# Minibinder interface with a Campylobacter pyridoxamine 5'-phosphate oxidase putative domain-containing protein

Target sequence: MHETIKHFIHKMRLLSLASIDDMTFNIKISSQTPLSVYVANAFYAFDEESLSLIIASDCNSKHVKLSLKYPNIAVNIAKDSKIALLKGVQIKAIFEKASEAQKKIYLKRFIFARFAKTDFYALKIVWAKFTDNQLSEKIYFP

Starting binder: SEIEELLAEAKKLLLDAKKEDPNSERTKVFVKEYMKLFERYQKLKASGSDDEDEREEIIDELDILIHYAQMN

All structures and binding outcomes here are computer predictions, not measurements.

## Contacts on binder helices 2 and 3

The first variant was V29W, in helix 2, where the binder's valine rested against target F115. The mutation seemed to hurt predicted binding badly, and the starting design remained the incumbent. The model could no longer place the binder reliably, perhaps because tryptophan was too bulky for this spot.

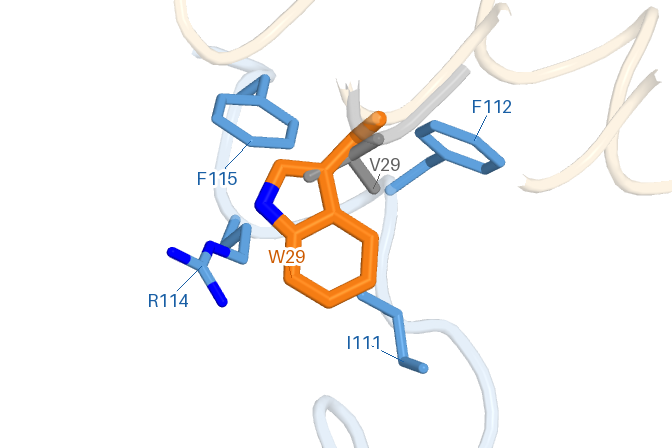
V29W near target I111, F112, R114 and F115, with the old side chain in gray, the new one in orange and target residues in blue. Dashes in these pictures mark polar contacts in a single prediction; the text counts only contacts that most of the models share.

E56W replaced a helix 3 glutamate that formed a salt bridge with target K79. In predicted binding it was on par with the incumbent, and it was not kept. The tryptophan only grazed target K79 and D80, suggesting that this bridge contributed little.

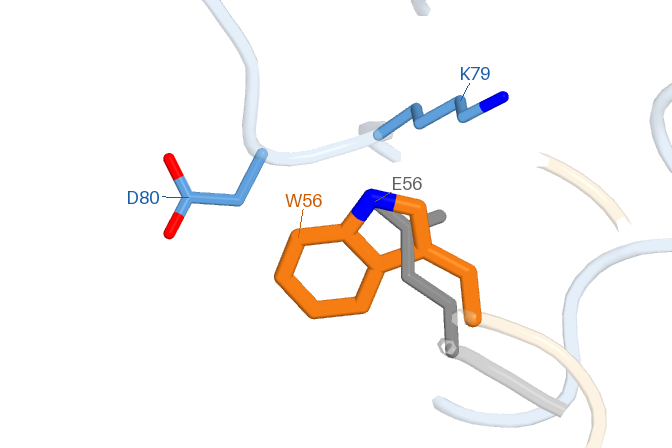
E56W beside target K79 and D80.

Y68H changed a helix 3 tyrosine that hydrogen-bonded to target Y106 and lay against that ring, F112, A113 and A116. Modelled binding moved sharply upward, making this the incumbent. Histidine kept the hydrogen bond and nestled against target Y106, F110 and A113. Binder M71 gained a backbone hydrogen bond with target K117, and binder E57 a salt bridge with target R13, while bridges to target K79 and R109 were lost. The smaller polar ring may have let the helix end settle closer.

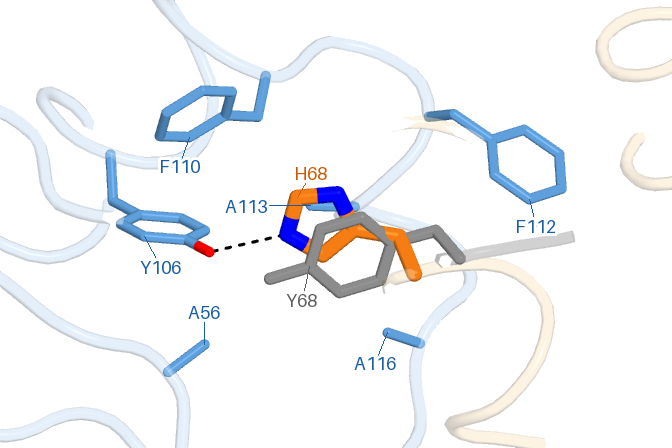
Y68H among target Y106, F110, F112, A113 and A116.

V29Y, H67Y and M71E together altered the contact with target F115, a helix 3 contact with target F43, and the tail residue that met target A116 and K117. The set seemed very harmful to predicted binding and was dropped. No dependable pose emerged. Tyrosine at 29 may have been too large, but no mutation was isolated.

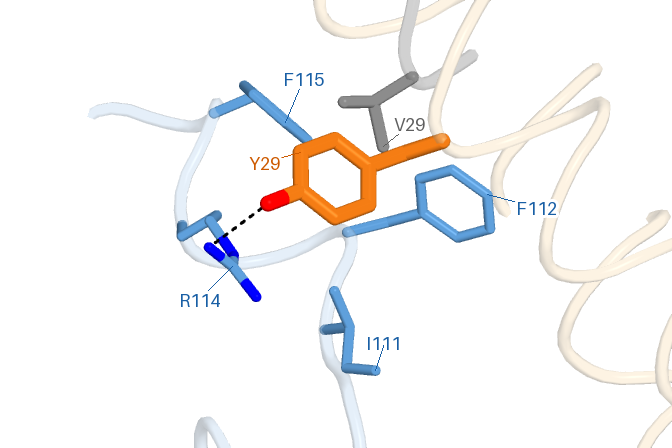
V29Y near target I111, F112, R114 and F115.

V29I, E57D and A69L changed the valine against target F115, the glutamate paired with target R13, and a helix 3 alanine that just brushed target F112. The variant was predicted to bind far worse than the incumbent and was discarded. Its placement was uncertain, leaving no contacts to show which mutation mattered.

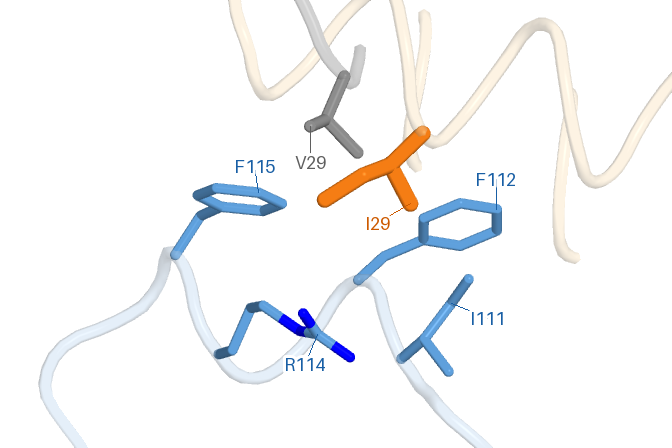
V29I near target I111, F112, R114 and F115.

A69L was then tried alone, at the same edge of target F112. Computed binding fell steeply, so the incumbent stood. Again there was no trustworthy pose. Leucine may have crowded F112 or the binder's own helices, and it could have been enough to explain the previous result.

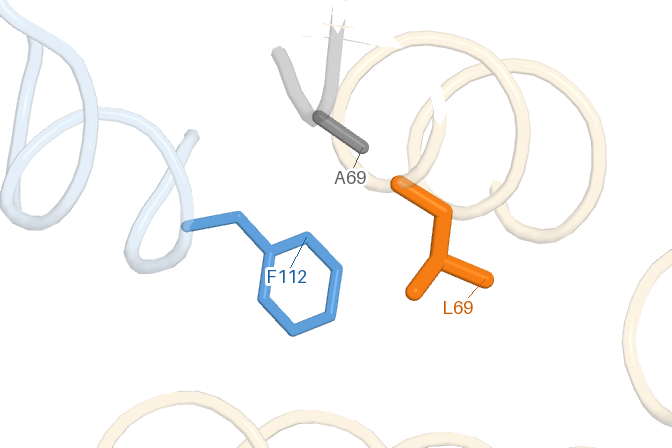
A69L beside target F112.

## Around target R13, F43 and F112

I64P replaced a helix 3 isoleucine that touched target R13, F43 and F110. It seemed to help predicted binding and joined Y68H in the incumbent. Proline still met both phenylalanines, binder D60 came against target R13, and binder E57 lost its bridge to that arginine. Proline usually strains a helix, so the gain may have come from its smaller size.

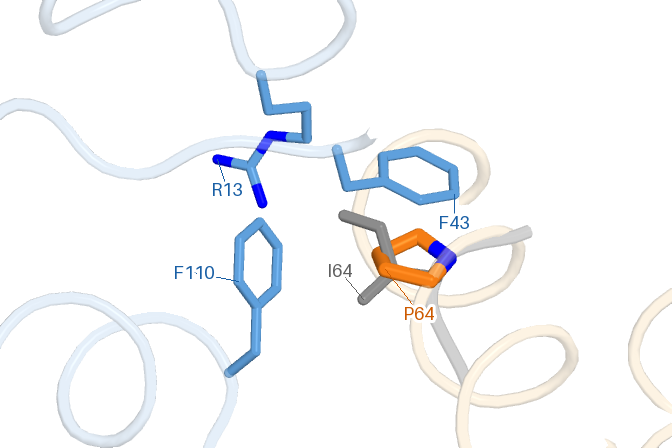
I64P with target R13, F43 and F110.

F30N, D60A and A69L changed two binder residues touching target F112, at 30 and 69, and the aspartate against target R13. The model rated binding far below the incumbent's, and the set was dropped. It found no convincing arrangement for the complex. Since A69L had already been damaging alone, little could be inferred about the other two.

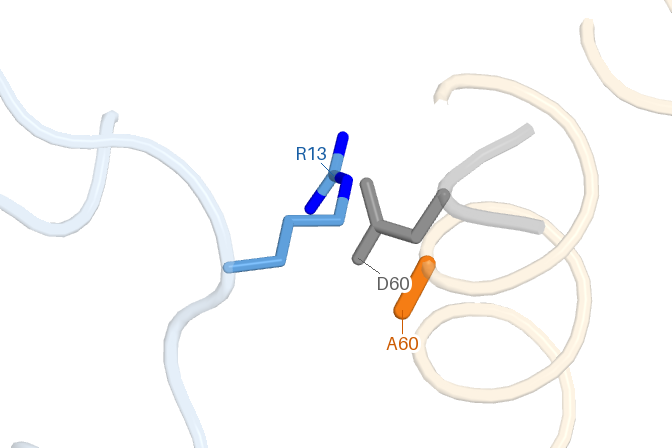
D60A beside target R13.

R26T, V29Y and F30H altered three helix 2 residues that together covered target F112 and F115. Predicted binding dropped heavily, and none was kept. The binder's position became uncertain. More polar groups may have suited these two rings poorly, though the individual effects were not separated.

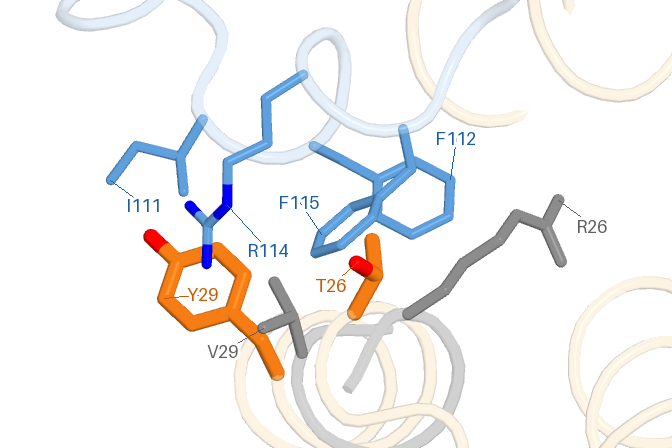
R26T and V29Y, laid onto the earlier design's pose, near target I111, F112, R114 and F115.

Q42M, D63S and P64A changed a helix 2 residue with no lasting target contact, an aspartate against target F43, and the proline against target F43 and F110. The trio seemed to improve predicted binding and became the incumbent. M42 stayed clear of the target, S63 and A64 kept their predecessors' contacts, and binder D53 gained salt bridges with target K11 and K79. Alanine may have steadied the helix while staying small, and serine removed a charge beside a ring, but neither was tested alone.

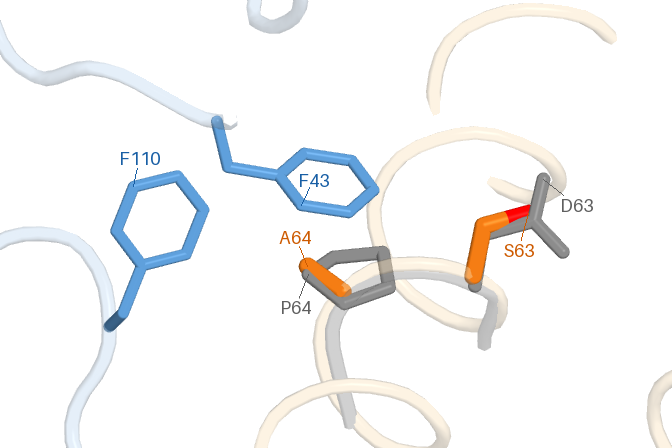
P64A and D63S with target F43 and F110.

R26I, S63Q and L65I changed the arginine lying on target F112 and F115, the serine against target F43, and a helix 3 leucine against target F112. In predicted binding the variant was far inferior to the incumbent, which was retained. I26 still met both rings, but Q63 and I65 hardly reached their partners, and binder M71 lost its backbone bond to target K117. Helix 3 may have been seated less well, though no single mutation could be blamed.

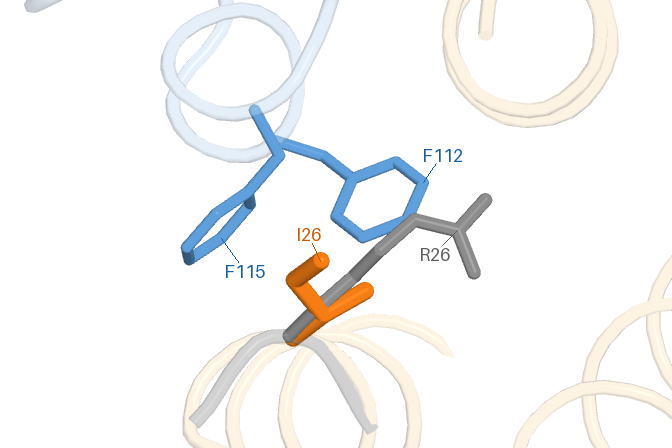
R26I against target F112 and F115.

## Near target Y106 and F115

H68V replaced the histidine that hydrogen-bonded to target Y106 and also touched F110 and A113. Modelled binding moved far downward, so histidine stayed. Valine met only target F112 and A113, and both the Y106 bond and the backbone bond to target K117 disappeared. Shrinking the side chain was evidently not enough: the site seemed to favor a compact ring able to hydrogen-bond.

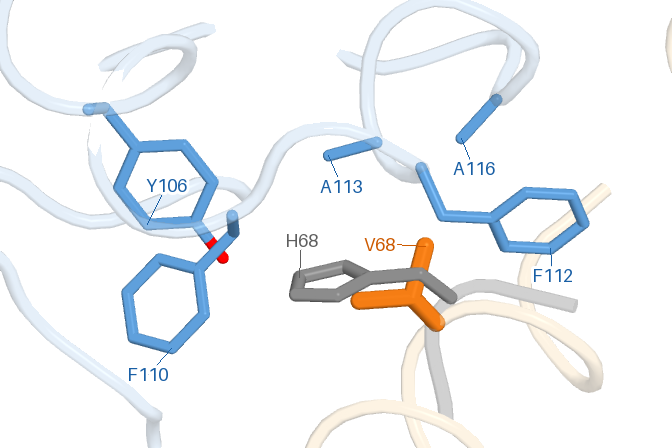
H68V among target Y106, F110, F112, A113 and A116.

D60N, further back along helix 3, neutralized the aspartate resting against target R13. It seemed not to matter for predicted binding and was not adopted. Asparagine made the same contact, so the negative charge was probably unnecessary.

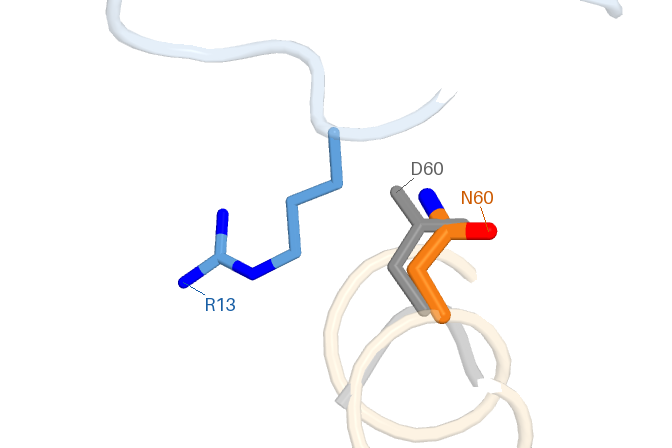
D60N beside target R13.

R26D swapped the arginine on target F112 and F115 for a short acidic residue. The binder was predicted to bind much worse than the incumbent, and arginine was kept. Aspartate still touched both rings and binder E57 regained its bridge to target R13, but binder S63 left target F43 and the backbone bond to target K117 was lost. Arginine's long, positively charged side chain likely suited the aromatic faces better.

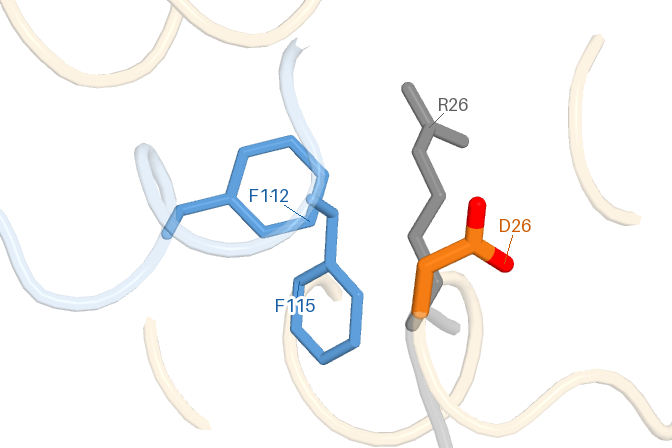
R26D against target F112 and F115.

## Helix 3 along target R13

N23Q, E57D and E61L changed a loop residue and a helix 3 glutamate, neither in consistent contact with the target, and a second glutamate then bridging target R13 and R109. Computed binding rose, and all three entered the incumbent. Q23 remained off the interface, D57 lay against target R13 and formed a salt bridge with it, and L61 met target R13 and F110. The pair may have divided the work, with aspartate matching the charge and leucine covering nonpolar surface, though their effects were not separated.

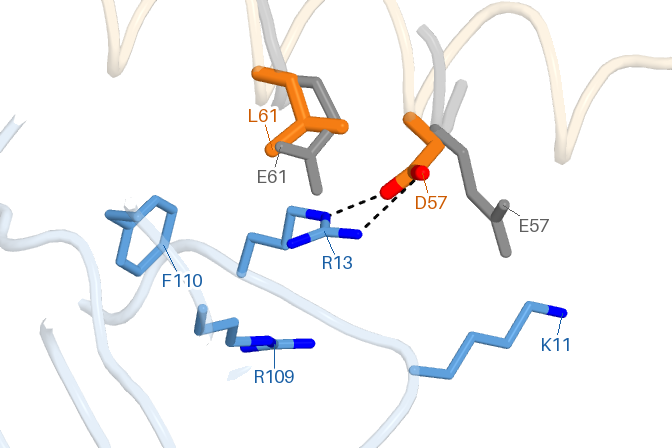
E61L and E57D with target K11, R13, R109 and F110.

D60Q lengthened and neutralized the aspartate against target R13. It seemed to make little difference to predicted binding and was not carried forward. Glutamine kept the contact and added a hydrogen bond to the R13 backbone, while binder D57 no longer lay closely against that arginine. These changes may have offset each other.

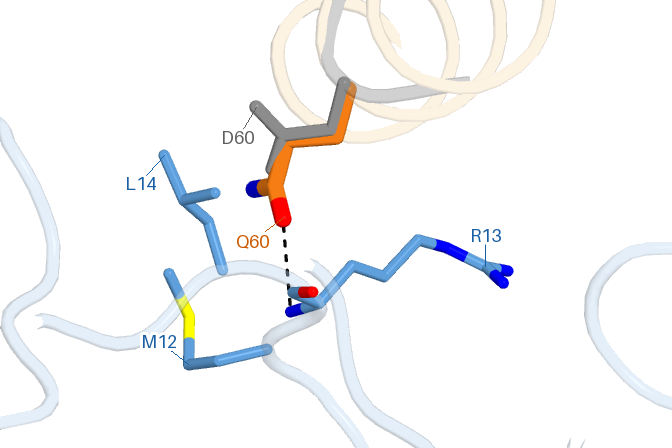
D60Q near target M12, R13 and L14.

## The resulting complex

The best design carried N23Q, Q42M, E57D, E61L, D63S, I64A and Y68H. It was predicted to bind far better than the starting binder, with a confidently modelled interface.

Final binder: SEIEELLAEAKKLLLDAKKEDPQSERTKVFVKEYMKLFERYMKLKASGSDDEDEREDIIDLLSALIHHAQMN

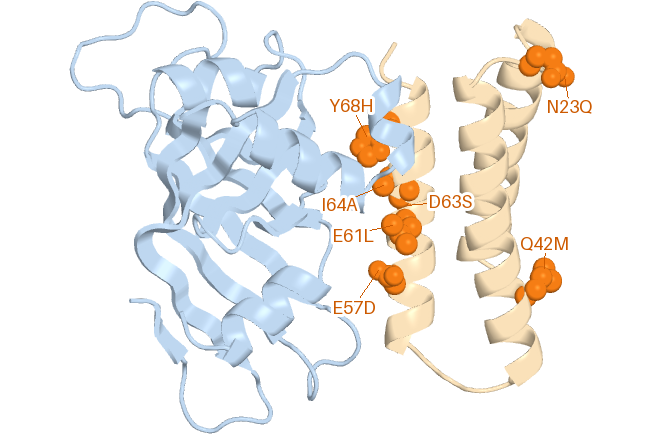
The whole final complex, with the target in pale blue, the binder in pale orange and side chains that differ from the start as orange spheres.

## What the target favors

The predictions favored close coverage of the target's aromatic residues. Binder R26, V29, F30, L65 and A69 surrounded target F112 and F115, flanked by binder E25 paired with target R114 and binder E33 against target I111. Here they favored keeping arginine at 26 and compact nonpolar residues at 29 and 69, and avoiding R26D, V29W and A69L.

On helix 3, they favored histidine at 68 over tyrosine or valine, hydrogen-bonded to target Y106. The backbone bond from binder M71 to target K117 appeared with that histidine and vanished in several variants with weaker predicted binding. Target F43 and F110 seemed to suit small residues, with alanine at binder position 64 and serine at 63 in the best design.

At target R13, the favored combination included an acidic D57 and a nonpolar L61, while binder D53 paired with target K11 and K79. Binder positions 56 and 60 tolerated the loss of their charge, and even an added hydrogen bond at 60 brought no predicted gain.